# Shaping an antibody against a bAvd-like domain

The target is a bAvd-like domain-containing protein, and the sequence here may represent one domain of it. The site is a largely helical surface where acidic and polar side chains lie beside a patch of leucine and methionine.

Target sequence: MEKLVLYQKVYDFLLYLYPIIAKFPKYEKFTLQTQIKNCVIDLERCVIKANKSTAKKSNLYEADVLIEELKMLIRLAHDLRYINPKQYGVICGKIAEIGSLLGGLIKFAQSGR

The binder is an antibody Fv, made of heavy chain (HC) and light chain (LC) variable domains.

Starting design: VH: EVQLQESGPSLVKPSQTLSLTCSVTGDSITRNGWSWIRKFPGNKLEYMGYILTGRLTYYHPSLKSRISITRDTSKNQHYLQLSSVTTEDTATYYCANRRLYYWGEGTLVTVSA VL: DIVLTQSPATLSVTPGDSVSLSCRASQSVRAYLHWYQQKSHESPRLLIKYAEFLDSGIPSRFSGSGSGTDFTLSINSVETEDFGMYFCQQSSRNLRTFGGGTKLEIK

Folding the sequences together gives this model.
Amino acid sequence: MEKLVLYQKVYDFLLYLYPIIAKFPKYEKFTLQTQIKNCVIDLERCVIKANKSTAKKSNLYEADVLIEELKMLIRLAHDLRYINPKQYGVICGKIAEIGSLLGGLIKFAQSGR
Amino acid sequence: EVQLQESGPSLVKPSQTLSLTCSVTGDSITRNGWSWIRKFPGNKLEYMGYILTGRLTYYHPSLKSRISITRDTSKNQHYLQLSSVTTEDTATYYCANRRLYYWGEGTLVTVSA
Amino acid sequence: DIVLTQSPATLSVTPGDSVSLSCRASQSVRAYLHWYQQKSHESPRLLIKYAEFLDSGIPSRFSGSGSGTDFTLSINSVETEDFGMYFCQQSSRNLRTFGGGTKLEIK
């Protein structure tokens, strides 16, 4: 149940984020824009693998690393003024929600069940 | 399959700048970050730093005044420059992805008067 | 900086022996501790990620355990191809650090 919720939250976040980063300057298309997209796609891939494999904790730990990378990339986009303060606040809130769900899954996995 | 290969001079004189290239090949260039690591005589490994977007870098604090890691996404290469080298910079230099899952073959650089 | 202390510095064993290598961190790294093997004239090879998970293609005789500050790499029935250097590495901080290594050598 929580893994399905996490999957959906990341997917909805990707849908929210795509049109925002699409408005970045053209010279960022193959740099910051692509790196943010790849980070979120890799995060979703890790969530899928955690649902489908015996290596559940390993994929959850990788997802935790990807969330920290995403925070750094979003902060850079904000510092470069590609996203405004209101958008930045909403994006950070969505990332925090994903991180909270992921943290709960990691704690549950560490306890054995 | 991702492959990494270091190239550059094997001998550098003290006070000069060490310049190395890492060429990345394979059917997937999905990794957003690239690292440099060096191994000193005596088997000591030192993480030198990484680059994420060409704008977001992290450097080892002891190297921060001398190191530059840059990237050319069109050539699928990243580069290390280390200025003002001394004999203590003699090491085997490796490039890797940011998570250190894929390593190049390494290249020995000797700094000698 | 997080210092990783590996012990022993050298293990001299015969093929077939089972061994354990220790890595201690100066601060908690939670589960973000990884193990690498480096044979002569080769680059480091990832063995175990996140303390306990074998990387793809790594023989099952390798296993890892631990969390926080104390970690162990175990090799059940050492084979001749296992001789070489073993390093732990933490990724809990931007400044990645490596242990000083354990040399596994033939007796």
């Amino acid at each position: 149940m929580e893994k399905l919720v996490l999957y959906q939250k990341v997917y909805d976040f990707l849908l929210y984020l795509y049109p925002i980063i699409a408005k970045f300057p053209k010279y960022e298309k193959f740099t910051l824009q692509t790196q943010i997209k790849n980070c979120v796609i890799d995060l979703e891939r890790c969530v899928i693998k955690a649902n489908k494999s015996t290596a559940k904790k390993s994929n959850l730990y990788e997802a935790d690393v990807l969330i920290e990378e995403l925070k750094m990339l979003i902060r850079l986009a904000h510092d470069l003024r590609y996203i405004n303060p209101k958008q930045y606040g909403v994006i950070c809130g969505k990332i925090a929600e994903i991180g909270s769900l992921l943290g709960g899954l990691i704690k549950f996995a560490q306890s054995g069940r | 399959e991702v492959q990494l290969q270091e190239s550059g001079p094997s001998l550098v004189k003290p006070s000069q700048t060490l310049s190395l290239t890492c060429s990345v090949t394979g059917d997937s260039i999905t990794r957003n970050g690239w690292s440099w690591i060096r191994k000193f005589p005596g088997n000591k490994l030192e993480y030198m730093g990484y680059i994420l977007t060409g704008r977001l870098t992290y450097y080892h604090p002891s190297l921060k005044s001398r190191i530059s890691i840059t990237r050319d996404t069109s050539k699928n290469q990243h580069y290390l420059q280390l200025s003002s080298v001394t004999t203590e910079d003699t090491a085997t230099y490796y490039c890797a992805n940011r998570r250190l899952y894929y390593w190049g073959e390494g290249t020995l650089v000797t700094v000698s008067a | 900086d997080i210092v990783l202390t590996q012990s022993p510095a050298t293990l001299s064993v015969t093929p077939g022996d089972s061994v354990s290598l220790s890595c201690r961190a100066s601060q908690s790294v939670r589960a973000y501790l990884h193990w690498y093997q480096q044979k002569s004239h080769e680059s480091p090879r990832l063995l175990i990620k996140y303390a306990e998970f074998l990387d793809s293609g790594i023989p099952s005789r390798f296993s890892g355990s631990g969390s926080g500050t104390d970690f162990t790499l175990s090799i059940n029935s050492v084979e001749t191809e296992d001789f070489g250097m073993y390093f732990c590495q933490q990724s809990s901080r931007n400044l990645r650090t490596f242990g000083g290594g354990t040399k596994l050598e033939i007796k």

Numbering runs sequentially along each chain rather than following an antibody scheme. Binder residues carry HC or LC, and unprefixed residues belong to the target. All structures and effects on binding described here are computed predictions, not laboratory measurements.

At the start, the CDR-H2 loop reaches Q35, M72 and L80, while the CDR-H3 arginines pair with E62 and E69. The LC loops gather around Y61, with salt bridges to K57 and D64. Each candidate is made from, and compared with, the best design so far, called the baseline.

## 1. HC N32R

HC N32R, in CDR-H1, is about level with the baseline by the score and is not kept. The asparagine makes a backbone hydrogen bond with Q35, whereas the longer, charged arginine only grazes that residue. HC R55 also loses its hydrogen bond to Y82, so neither bond appears decisive.

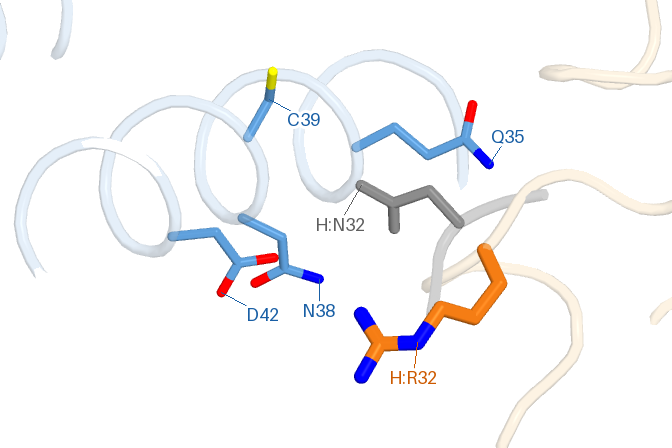
HC N32R is shown near Q35, N38, C39 and D42, with the old side chain gray, the new one orange and target residues blue. Throughout, dashed lines are the polar contacts of just the one model drawn; the description keeps to bonds found in a majority of the models.

## 2. HC R99N

The predicted effect of HC R99N, in CDR-H3, is neutral, and the baseline stands. Arginine rests against E62 and forms salt bridges with E62 and E69, while the short, uncharged asparagine hardly reaches E62.

Nearby, HC L52 gains packing against E69, and HC Y101 and LC Y50 against E62, although HC R55 lets go of L80 and Y82. The new packing may compensate. Salt bridges can also be worth less than they look, because both charges must shed water to pair.

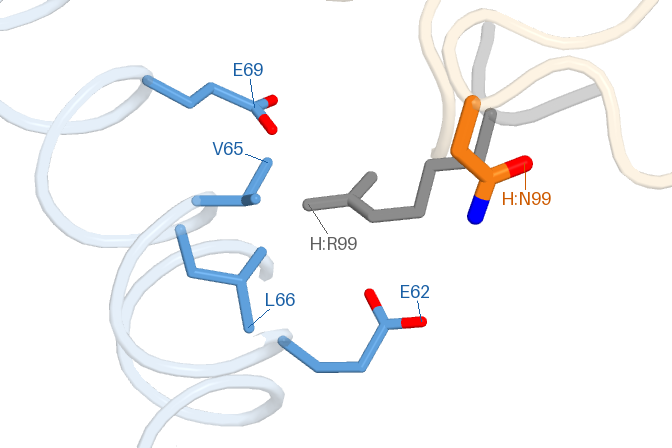
HC R99N is shown with E62, V65, L66 and E69.

## 3. HC T53P and LC Y50F

Combining HC T53P in CDR-H2 with LC Y50F in CDR-L2 gives a candidate far inferior by the score, and both changes are dropped. In the baseline, HC T53 lies against Q35, while LC Y50 touches Y61 and hydrogen bonds to E62.

The candidate has no reliably predicted placement, so its contacts are unknown. Proline restricts the backbone, and phenylalanine lacks the hydroxyl that can bond to a glutamate. Either change, or both, could be responsible.

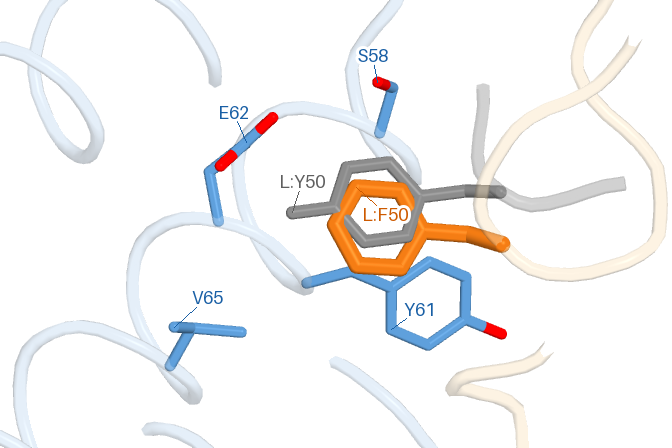
LC Y50F is shown with S58, Y61, E62 and V65.

## 4. HC G54E and LC S91G

Together, HC G54E in CDR-H2 and LC S91G in CDR-L3 have a positive predicted effect, and both enter the baseline. Neither position holds a consistent target contact before or after.

The differences appear elsewhere in CDR-H2. HC T53 moves from Q35 to L76, HC R55 trades its E28 salt bridge and L80 contact for L76, and HC L56 gains L73. Removing or adding glycine alters backbone freedom, which may settle the antibody onto these leucines, but neither change can be credited alone.

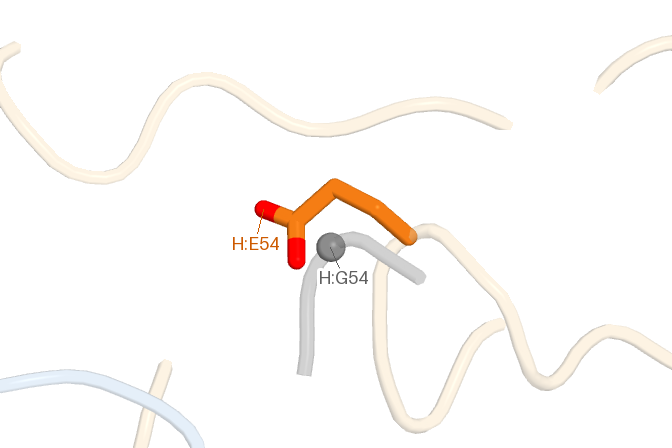
HC G54E is shown, with no target residue near enough to draw.

## 5. HC N32R

On the updated baseline, HC N32R makes essentially no difference to the score and is set aside. Here the asparagine only brushes Q35, and the arginine reaches D42 to form a salt bridge. The cost of immobilizing and dehydrating a long side chain may cancel the attraction.

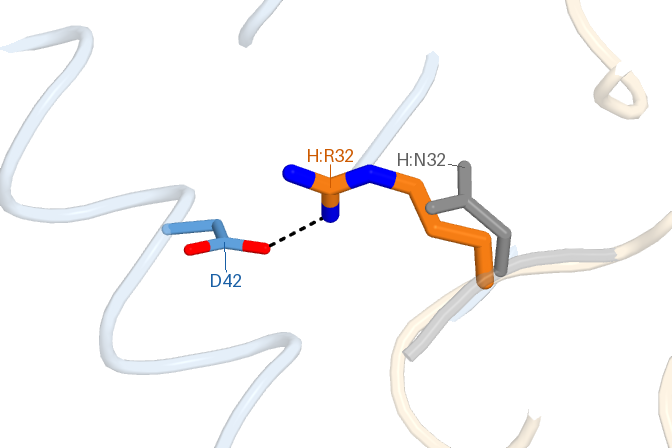
HC N32R is shown beside D42.

## 6. LC S92I

LC S92I, in CDR-L3, roughly ties with the baseline and is not carried forward. Neither serine nor isoleucine steadily engages the target, although HC R55 regains its contact with L80. A larger hydrophobic side chain presumably offers little without a surface to bury against.

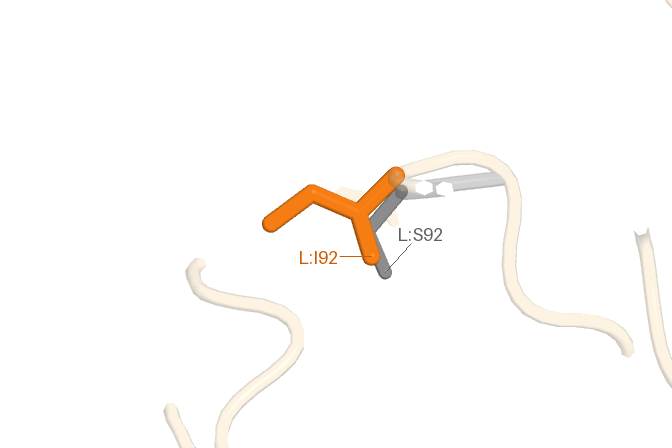
LC S92I is shown, with no target residue within drawing range.

## 7. LC R93E

Reversing a CDR-L3 charge with LC R93E has a neutral predicted effect, so the arginine stays. A glutamate might be expected to repel this acidic site, but neither side chain keeps any contact with it. The position is probably too peripheral for its charge to matter much.

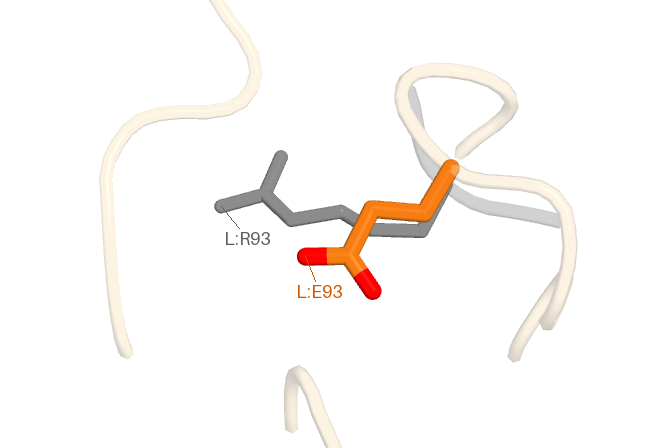
LC R93E is shown, with no target residue close enough to appear.

## 8. HC L52Q and LC Y32N

The predicted effect of HC L52Q in CDR-H2 with LC Y32N in CDR-L1 is strongly negative, and neither is retained. In the baseline, HC L52 makes a backbone hydrogen bond with Q35 and nestles against E69, M72 and L73. LC Y32 leans on Y61 and hydrogen bonds to D64.

No dependable arrangement of the complex emerges. Glutamine brings a polar amide to a hydrophobic patch, and asparagine lacks tyrosine's ring and reach. Both are plausible causes that this pairing cannot separate.

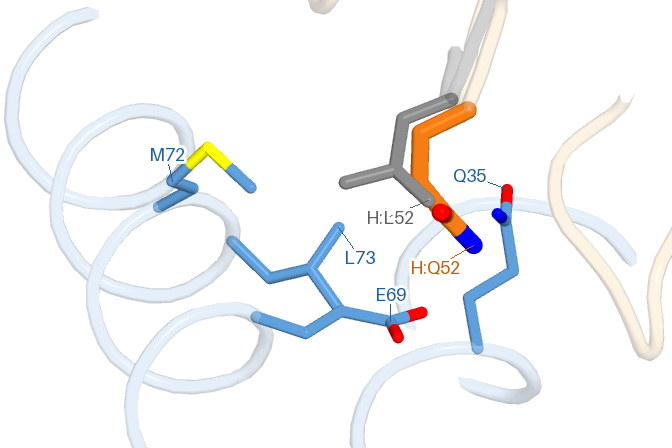
HC L52Q is laid onto the earlier design's pose, with Q35, E69, M72 and L73.

## 9. HC T30K

HC T30K, in CDR-H1, is inferior by the score, and threonine remains. Threonine sits against Q35, whereas lysine makes a backbone hydrogen bond with it instead. Meanwhile the framework residue HC R71 loses its hydrogen bond to Q35, and HC T53 leaves L76. The long lysine may disturb the fit around Q35 by more than its own bond repays.

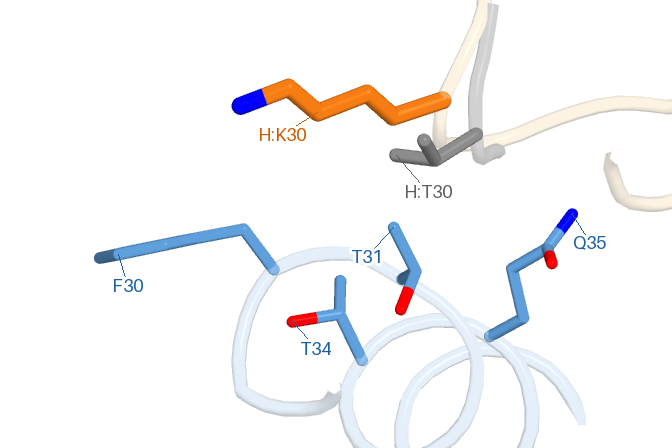
HC T30K is shown with the target's F30, T31, T34 and Q35.

## 10. LC A31T

LC A31T, in CDR-L1, has a large negative predicted effect and is discarded. Both alanine and threonine touch Y61. Across the interface, however, HC T53 loses L76 and HC R71 loses its bond to Q35, while HC R55 gains L80. Threonine's branched bulk may shift the whole antibody, though the contacts do not fully explain so large a penalty.

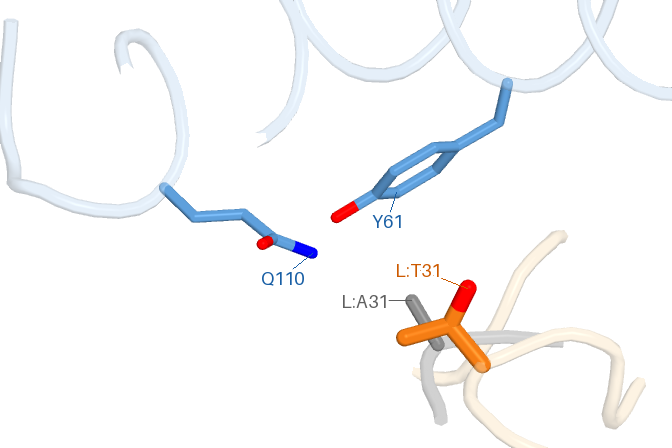
LC A31T is shown with Y61 and Q110.

## 11. HC T53V

With HC T53V in CDR-H2, the candidate is superior by the score and becomes the baseline. Threonine contacts L76, whereas valine fits against L32, Q35 and L73. HC R55 also gives up its contact with L76.

Valine has nearly the shape of threonine, with a methyl in place of the hydroxyl. The likely advantage is that it can sit among the target's leucines without burying a polar group.

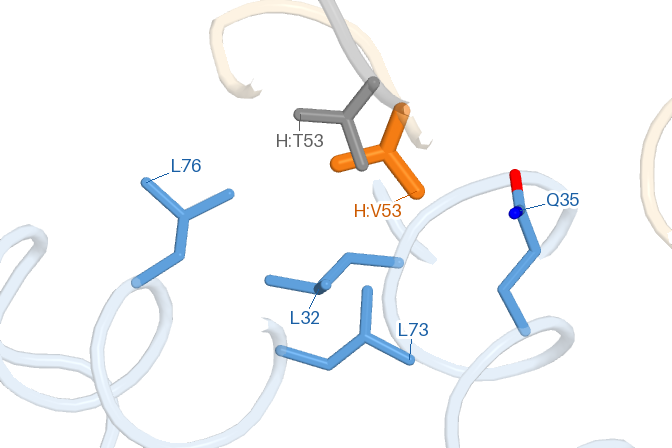
HC T53V is shown with L32, Q35, L73 and L76.

## 12. HC L56I

The score rates HC L56I, in CDR-H2, as inferior, so leucine is kept. Both isomers meet M72, L73 and L76, and the contacts alone do not explain the result. Isoleucine branches closer to the backbone and may fit the same surface less comfortably.

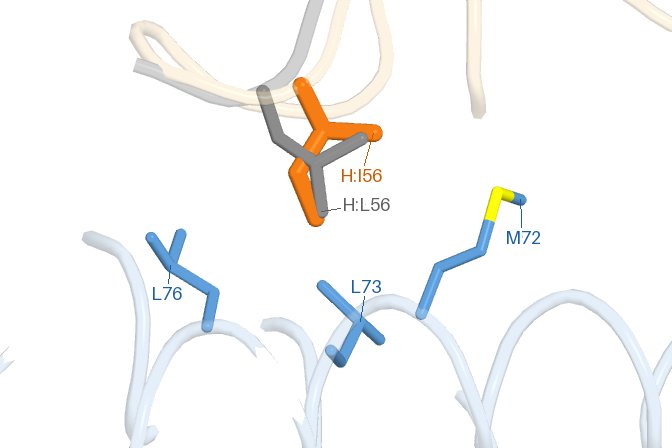
HC L56I is shown with M72, L73 and L76.

## 13. HC L52N

HC L52N is far inferior by the score and is rejected. The baseline leucine covers M72 and L73 and makes a backbone hydrogen bond with Q35. With asparagine, the antibody cannot be placed with confidence.

This change stands alone, so it points directly at this CDR-H2 position. A polar amide seems poorly suited to the hydrophobic patch, which is also consistent with candidate 8.

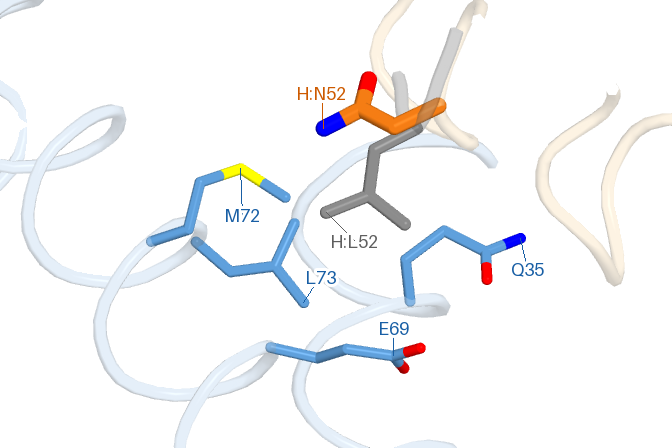
HC L52N is shown with Q35, E69, M72 and L73.

## 14. HC L52I and LC F53Y

Pairing HC L52I in CDR-H2 with LC F53Y in CDR-L2 has a negative predicted effect, leaving the baseline unchanged. Isoleucine preserves leucine's contacts with Q35, M72 and L73. Tyrosine preserves the ring's packing against K57, S58 and Y61 and adds a hydrogen bond to K57.

Elsewhere HC T30 gains T34, but HC L56 loses L76 and HC R71 loses its bond to Q35. These losses may outweigh the gains, although which change causes them is unresolved.

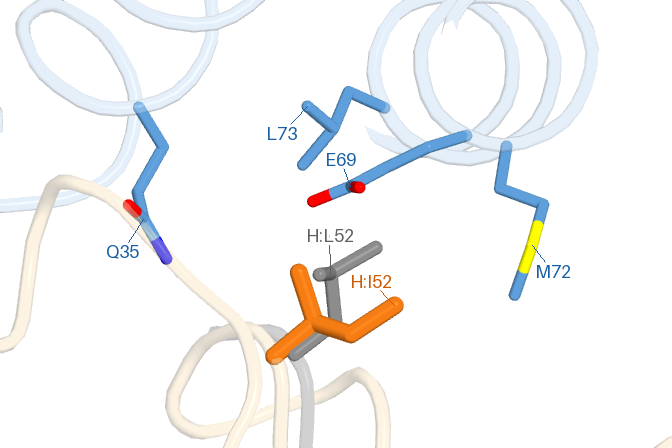
HC L52I is shown with Q35, E69, M72 and L73.

## 15. HC R98P and LC Y50L

The candidate carrying HC R98P in CDR-H3 and LC Y50L in CDR-L2 is greatly inferior by the score and goes no further. HC R98 only skims E69 and M72 in the baseline, and proline has no lasting contact. LC L50 keeps the packing against Y61 and E62 but lacks tyrosine's hydrogen bond to E62.

In addition, HC R31 loses a hydrogen bond to N38, and HC L52 comes away from M72 and L73. A loop reshaped by proline, the missing tyrosine, or both could account for this wider disturbance.

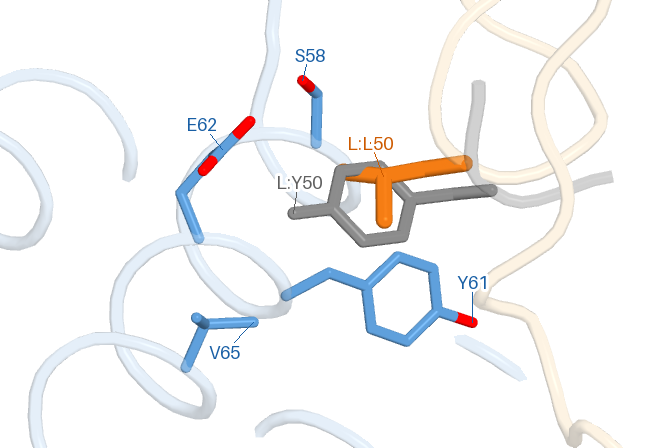
LC Y50L is shown with S58, Y61, E62 and V65.

## 16. HC Y50W

For HC Y50W, in CDR-H2, the predicted effect is positive, and the change joins the baseline. Both rings rest against M72, and HC T30 gains backbone hydrogen bonds with Q35 and N38. Methionine associates favorably with aromatic faces, so the broader tryptophan may cover it better while helping CDR-H1 seat against the target.

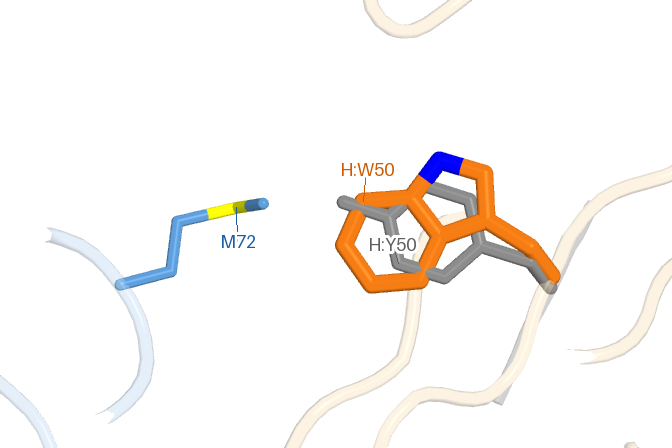
HC Y50W is shown beside M72.

## The resulting design

The best design overall carries HC Y50W, HC T53V, HC G54E and LC S91G. It is far superior to the start by the score, and its interface is confidently predicted.

Final design: VH: EVQLQESGPSLVKPSQTLSLTCSVTGDSITRNGWSWIRKFPGNKLEYMGWILVERLTYYHPSLKSRISITRDTSKNQHYLQLSSVTTEDTATYYCANRRLYYWGEGTLVTVSA VL: DIVLTQSPATLSVTPGDSVSLSCRASQSVRAYLHWYQQKSHESPRLLIKYAEFLDSGIPSRFSGSGSGTDFTLSINSVETEDFGMYFCQQGSRNLRTFGGGTKLEIK

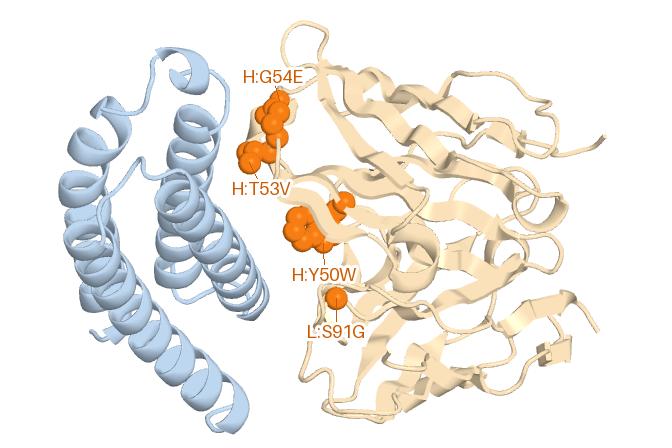
The whole final complex is shown with the target pale blue, the binder pale orange and side chains that differ from the start as orange spheres.

## What this target wants from a binder

The predictions favor a closely fitted hydrophobic CDR-H2 over L32, M72, L73 and L76. That means a broad aromatic ring at HC W50, a small nonpolar side chain at HC V53, and leucines at HC L52 and HC L56. Beside this patch, Q35 takes backbone hydrogen bonds involving HC T30, HC N32 and HC L52. It also bonds to HC R71, a contact that several inferior candidates lose.

Around Y61, the favored arrangement is the small LC A31 with the aromatic LC Y32, LC Y50 and LC F53, whose tyrosines also hydrogen bond to D64 and E62. These aromatics are changed only alongside other residues, so their individual importance remains uncertain.

Complementary charges surround the packing: HC R31 pairs with D42 despite the nearby R45, HC R55 with E28, HC R98 and HC R99 with the E62, E68 and E69 cluster, LC R30 with D64, and LC E52 with K57. Yet adding a salt bridge through HC N32R, or removing those of HC R99, makes little predicted difference. Away from direct contact, HC G54E and LC S91G are supported only as a pair.

The predictions argue against a polar replacement for HC L52, isoleucine in place of HC L56, lysine in place of HC T30 and added bulk at LC A31. Prolines in the contacting HC loops and removal of the LC Y50 hydroxyl also call for caution, although these always occur together and their effects cannot be told apart.